Nanobody substitutions against a YmaF family protein

The nanobody covers a largely hydrophobic surface of a YmaF family protein from Bacillota, formed by several beta strands and neighboring loops. The structures and binding outcomes described here all come from computer prediction, not from measurement.

Target, possibly one domain of the protein: MQKKYPRIKKVTSSKQAQRHVHEFEGSTKLAEAGADRHNHRFAGVTGQAIRVGNSHVHEIDLNKTDFLNHFHNLKKIRTGPAIPVGNGKHVHFVTGHTTVNDGHQHQFNFATLIQAPLL

Starting nanobody: QVQLVESGGGMVQPGGSLRLSCAASGFTFSNLAESWVRRAPGKGPEWVSTILVIIGETYYADSVKGRFTISRDNAKNTLYLQMNSLKPEDTALYYCARLDYDYDSYYFYYYWGQGTQVTVSS

Modelled complex:
């Protein structure tokens, strides 16, 4: 017998169902010195929501930055918790470091866009 | 343990301006976001604006875009709302709110001030 839950705005916990994701874009902070000083841009989509504490987070994995003689990845990054921004919408703050490539890495701080789908 | 204190409300004519302040004290967890919410007579709460504290990104309700500006003075730990081109429908009790996160417990906490009254009438 399948699990029986009342179906009023609920997601069953026994299956991996689509909950929502967030699109994001941003730039890394500067790294290196002198003429080598630079940053990178990135954009992507998070994984599905993961319950943590009294909120949820998302994962970002293997998201490449733009190429400038090299590139970096956002690898195994978890977002912070949901931050409500009005009208039933929320975003997530994300902080961390890229992978080490070409002998260095970059820090990033950004917020995702609002959740999708809305509903 | 924590305290949010709003000020700067009052009476103003349509087209006028006001600047609201919200001073925060006693907080120990990470401050993720601060917001303004208003409650007009006979209506439920209406979200006005939010700022993401660390990166400074701002969000506004459609009804206030272009007229209101949310900002922070980090040195004074004070949130502001600059309200320009005020309309009678902006009349409400304005509350500040703060979202904190405890990285050790993974719990977030939402705090409210007492509110400051804004009245726009000719």
């Amino acid at each position: 017998m399948q699990k029986k839950y009342p179906r009023i705005k609920k997601v069953t916990s026994s299956k991996q169902a689509q909950r929502h994701v967030h699109e994001f874009e941003g730039s890394t902070k500067l790294a290196e010195a002198g003429a080598d000083r630079h940053n990178h841009r990135f954009a992507g989509v998070t994984g599905q929501a993961i319950r943590v504490g009294n909120s949820h987070v998302h994962e970002i994995d293997l998201n490449k930055t733009d190429f400038l003689n090299h590139f970096h990845n956002l690898k195994k990054i978890r977002t912070g918790p949901a931050i409500p921004v009005g009208n039933g919408k929320h975003v997530h703050f994300v902080t961390g470091h890229t992978t080490v490539n070409d002998g260095h890495q970059h820090q990033f701080n950004f917020a995702t866009l609002i959740q999708a789908p809305l509903l | 343990q924590v305290q949010l204190v709003e000020s700067g409300g009052g009476m103003v004519q349509p087209g006028g301006s006001l600047r609201l302040s919200c001073a925060a004290s006693g907080f120990t967890f990470s401050n993720l976001a601060e917001s303004w919410v208003r409650r007009a007579p006979g209506k439920g709460p209406e979200w006005v604006s939010t700022i993401l504290v660390i990166i400074g990104e701002t969000y506004y309700a459609d009804s206030v875009k272009g007229r209101f500006t949310i900002s922070r003075d980090n040195a004074k730990n004070t949130l502001y709302l600059q309200m320009n081109s005020l309309k009678p429908e902006d009349t409400a009790l304005y509350y500040c709110a703060r979202l904190d996160y405890d990285y050790d417990s993974y719990y977030f906490y939402y705090y409210w001030g007492q509110g400051t009254q804004v009245t726009v009438s000719s």

Numbering is sequential along each chain, and residues are the nanobody's unless marked as the target's. Each mutant is made from the incumbent, the best design so far, and compared with it.

F108Y alters a CDR3 residue that rests against target Asn54 and Ser55, with a backbone hydrogen bond to the former. The calculation strongly disfavors it. No reliable binding pose emerges, so the cost of the added hydroxyl goes unexplained.

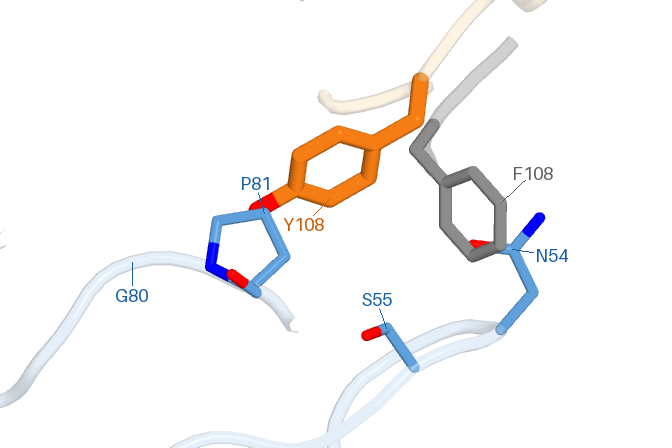
F108Y overlaid on the earlier pose, with the old side chain gray, the new one orange, and target Asn54, Ser55, Gly80 and Pro81 blue. These views use one predicted model apiece and draw its polar contacts as dashes; the text counts only contacts that most of the models share.

Y101N and F108R replace CDR3 rings lying against target Pro81 and against target Asn54 and Ser55, respectively. The mutant is far inferior by the score and cannot be placed with confidence. Polar side chains may be poor substitutes for this packing.

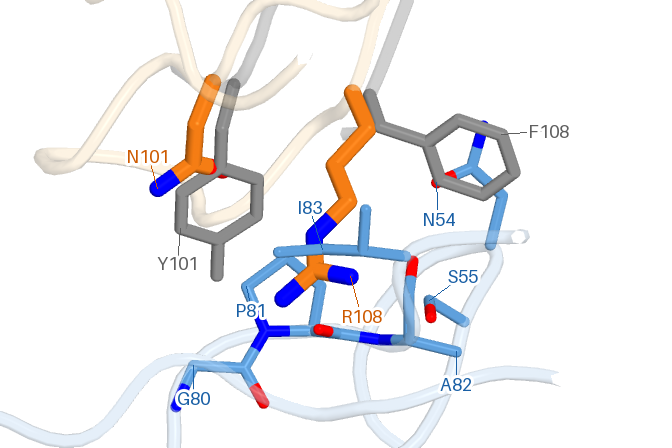
F108R and Y101N on the earlier pose, near target Asn54, Ser55 and Pro81.

L52Y enlarges a CDR2 residue touching target Ile83 and Val91, while Y106W enlarges a CDR3 residue touching target Val52. Together they are predicted to impair binding severely. The pose is uncertain, and either larger ring might crowd the interface.

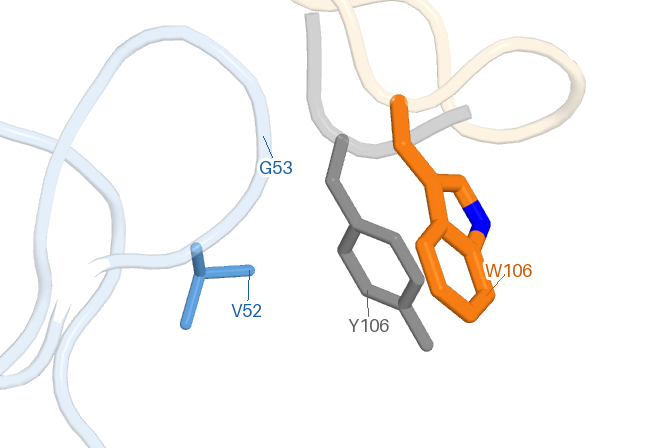
Y106W on the earlier pose, near target Val52 and Gly53.

In CDR3, L99W enlarges a contact with target Ile83, and Y107S removes a ring from target Gly53 and Asn54. The pair is heavily disfavored by the calculation. With no dependable pose, crowding and lost packing are both possible causes.

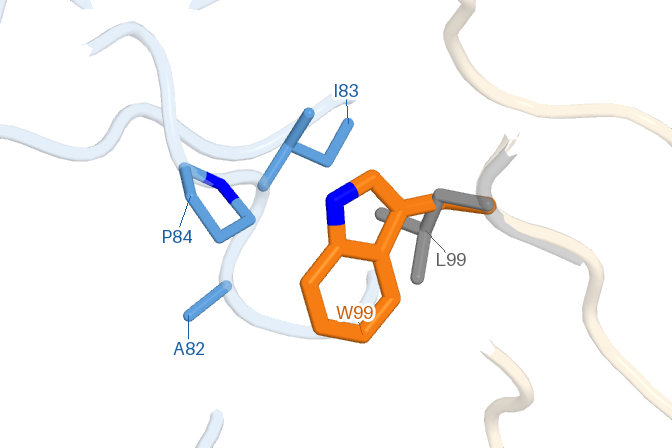
L99W on the earlier pose, near target Ala82, Ile83 and Pro84.

D102N neutralizes a CDR3 aspartate that has no lasting target contact. It is predicted to improve binding, and the mutant becomes the incumbent. Asn102 makes no lasting contact either, so the benefit may be indirect, through charge or loop shape.

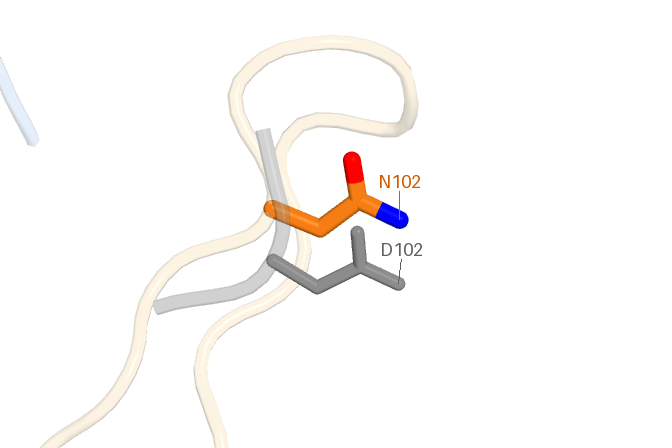
D102N, with no target residue near enough to draw.

I54F, I55N and Y59M in CDR2 accompany Y110K in CDR3. Ile54 touches target Phe93; Ile55 touches target Phe93, Asn109, Phe110 and Ala111; Tyr59 touches target Val85; and Tyr110 has no consistent partner. The mutant is far inferior by the score and lacks a credible pose. Making the well-packed Ile55 polar is one plausible cause.

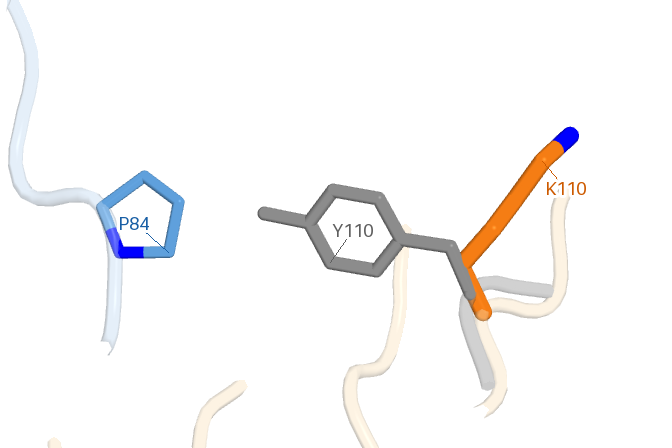
Y110K on the earlier pose, near target Pro84.

L32V shortens a CDR1 residue now contacting target Pro81 and Ile83. Alongside it, Y106L replaces a tyrosine that meets target Val52 and shares a backbone hydrogen bond with target Asn54. The calculation strongly disfavors the pair. Val32 keeps only target Ile83 and Leu106 only target Val52, so the lost proline contact and hydrogen bond may explain the decline.

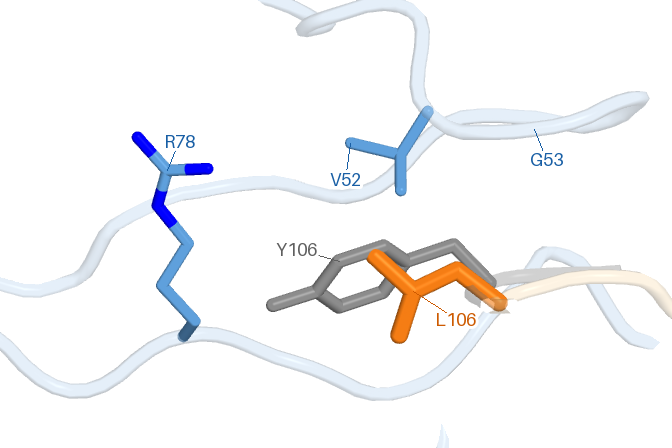
Y106L with target Val52, Gly53 and Arg78.

Y106G alone removes the side chain of that same tyrosine, beside target Val52 and Asn54. It is predicted to impair binding greatly, leaving the pose unresolved. The ring probably supplies packing or supports the loop, which glycine would also loosen.

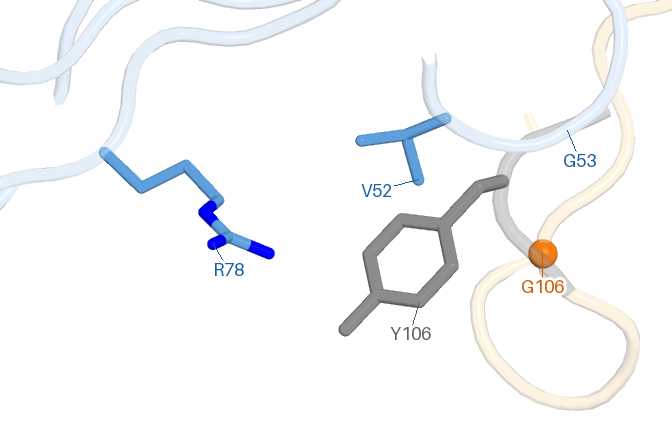
Y106G on the earlier pose, near target Val52, Gly53 and Arg78.

L32K puts a charge where leucine meets target Pro81 and Ile83, and Y103G removes a CDR3 ring that grazes target Phe93. The mutant is much inferior by the score, with no trustworthy pose. Burying lysine against nonpolar residues may be costly, as may added loop flexibility.

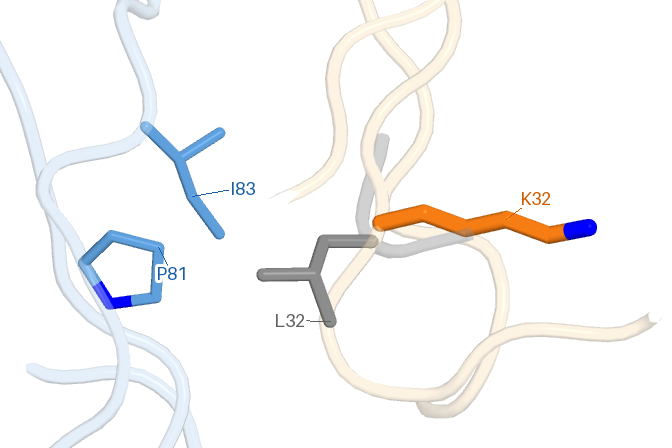
L32K on the earlier pose, near target Pro81 and Ile83.

T50V and I55Y in CDR2 join F108Q and Y110I in CDR3. Thr50 brushes target Pro84, Ile55 nestles against target Phe93 and Asn109 through Ala111, Phe108 meets target Asn54 and Ser55, and Tyr110 has no regular contact. The calculation heavily disfavors the set and finds no firm pose. Tyrosine may be too bulky at position 55, though its effect is not isolated.

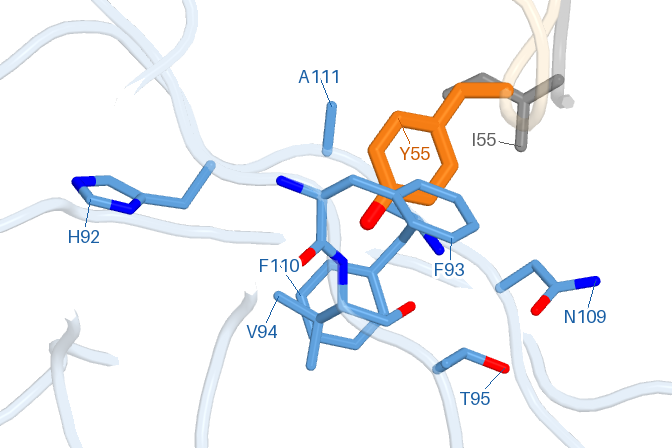
I55Y on the earlier pose, near target Phe93, Asn109, Phe110 and Ala111.

Y103F takes the hydroxyl off the ring grazing target Phe93, and Y111T shrinks a CDR3 residue without a stable contact. This mutant is superior by the score and becomes the incumbent. Phe103 settles against target Phe93 and Thr95, while Thr111 remains unengaged. Ala33 gains target Ile83 as Leu32 and Leu99 lose it, Tyr101 gains target Gly80, and Tyr106 moves from target Val52 to target Arg78. The less polar ring may seat better, although either substitution could contribute.

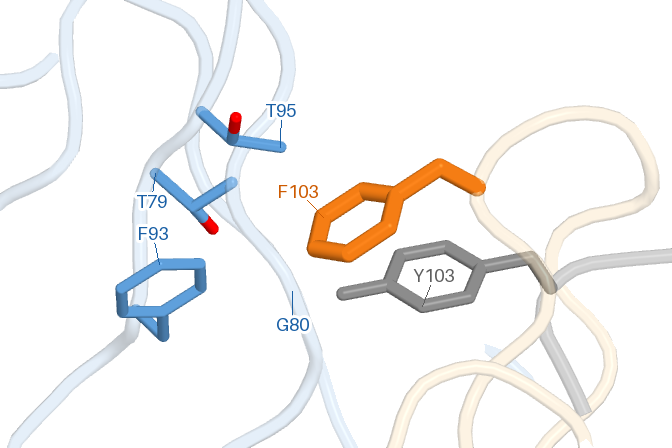
Y103F with target Thr79, Gly80, Phe93 and Thr95.

E57R in CDR2 comes with Y107D, F108Y and Y109R in CDR3. Glu57 skims target Ala111, Phe108 now lies against target Ser55 and Pro81, and neither tyrosine holds a persistent contact. The calculation favors the mutant, and all four substitutions carry forward. Tyr108 keeps the packing and hydrogen bonds to the backbone of target Asn54 and Ser55, while the charged residues gain no contacts. Tyr59 also reaches target Val91, and Tyr110 hydrogen bonds to the backbone of target Ala82. Since F108Y alone is strongly disfavored in the starting design, its effect seems to depend on the surrounding loop.

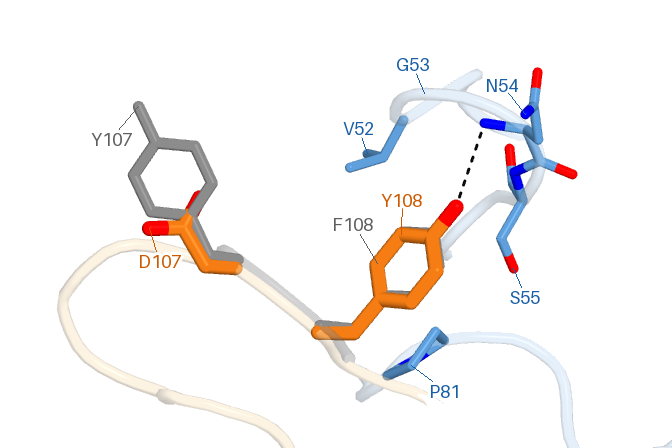
F108Y and Y107D with target Gly53, Asn54, Ser55 and Pro81.

Y108M and Y110V replace the tyrosines bonded to the backbone of target Asn54, Ser55 and Ala82. Predicted binding is about unchanged, and the incumbent stays. Those bonds disappear and Val110 has no steady partner, but Met108 still covers target Ser55 and Pro81. Packing shifts elsewhere, and Arg57 gains a hydrogen bond to the backbone of target Ala111, which may compensate.

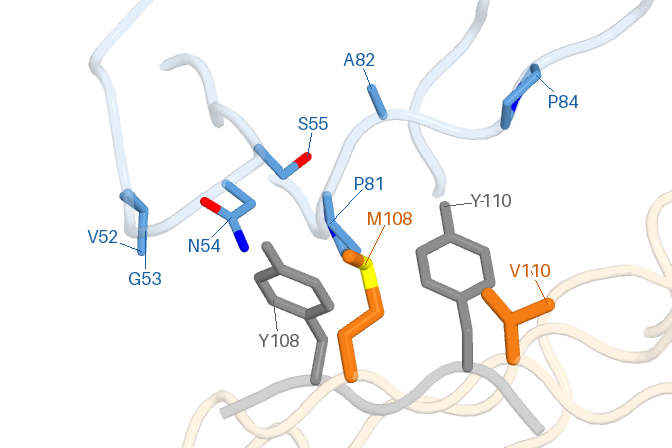
Y108M and Y110V with target Asn54, Ser55, Pro81 and Ala82.

N31G trims a CDR1 residue lacking regular contact, and Y101F removes the hydroxyl from a ring on target Gly80 and Pro81. The mutant is roughly level by the score and is not adopted. Gly31 stays unengaged and Phe101 keeps both contacts, suggesting that the hydroxyl is dispensable. Meanwhile, Phe103 trades target Phe93 for target Gly80, and Tyr106 regains target Val52.

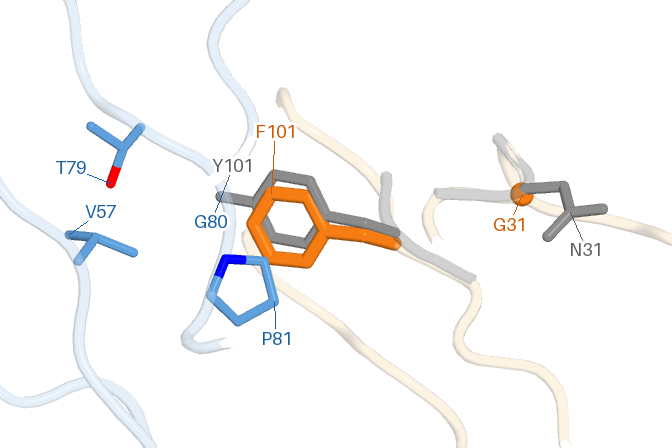
Y101F and N31G with target Val57, Thr79, Gly80 and Pro81.

L32Y, Y59R, L99W and Y101S span all three CDRs. Leu32 touches target Pro81 and Phe93, Tyr59 target Val85 and Val91, Leu99 target Pro81, and Tyr101 target Gly80 and Pro81. The combination is predicted to impair binding sharply and yields no convincing pose. Disturbing the packing around the proline while bringing a charge to the valines probably spoils the fit.

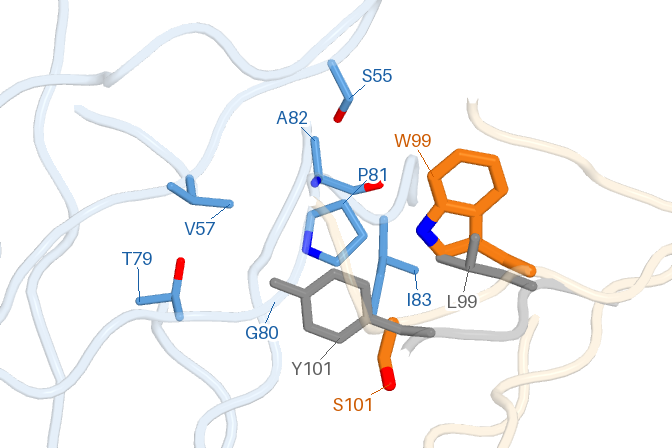
L99W and Y101S on the earlier pose, near target Gly80, Pro81 and Ile83.

The best design overall carries E57R, D102N, Y103F, Y107D, F108Y, Y109R and Y111T, and is far superior to the start by the score.

Its sequence: QVQLVESGGGMVQPGGSLRLSCAASGFTFSNLAESWVRRAPGKGPEWVSTILVIIGRTYYADSVKGRFTISRDNAKNTLYLQMNSLKPEDTALYYCARLDYNFDSYDYRYTWGQGTQVTVSS

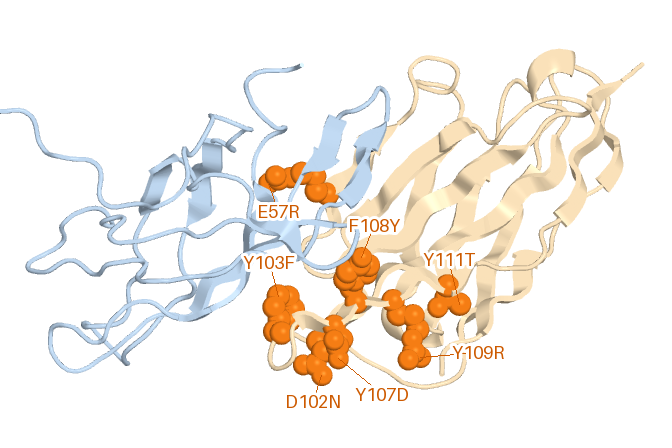
The whole final complex, with the target pale blue, the nanobody pale orange, and side chains that differ from the start as orange spheres.

The predictions favor closely fitted nonpolar side chains on this target. Leu32, Leu99 and a tyrosine or phenylalanine at 101 surround target Pro81, while Ile54, Ile55 and Phe103 gather on target Phe93. Ala33 and Leu52 cover target Ile83, and Tyr59 and framework Trp47 cover target Val85. Tyrosine is preferred at 106. In the improved loop, position 108 accepts tyrosine or methionine, and the hydrogen bonds from Tyr108 and Tyr110 appear replaceable.

New charges are tolerated at the lightly engaged positions 57, 107 and 109, and neutral asparagine is favored over aspartate at 102. The calculations argue against glycine at 106. Less certainly, because these substitutions come in groups, they also argue against larger rings at 32, 52, 55 and 99, and against charged or small polar residues within the hydrophobic contacts.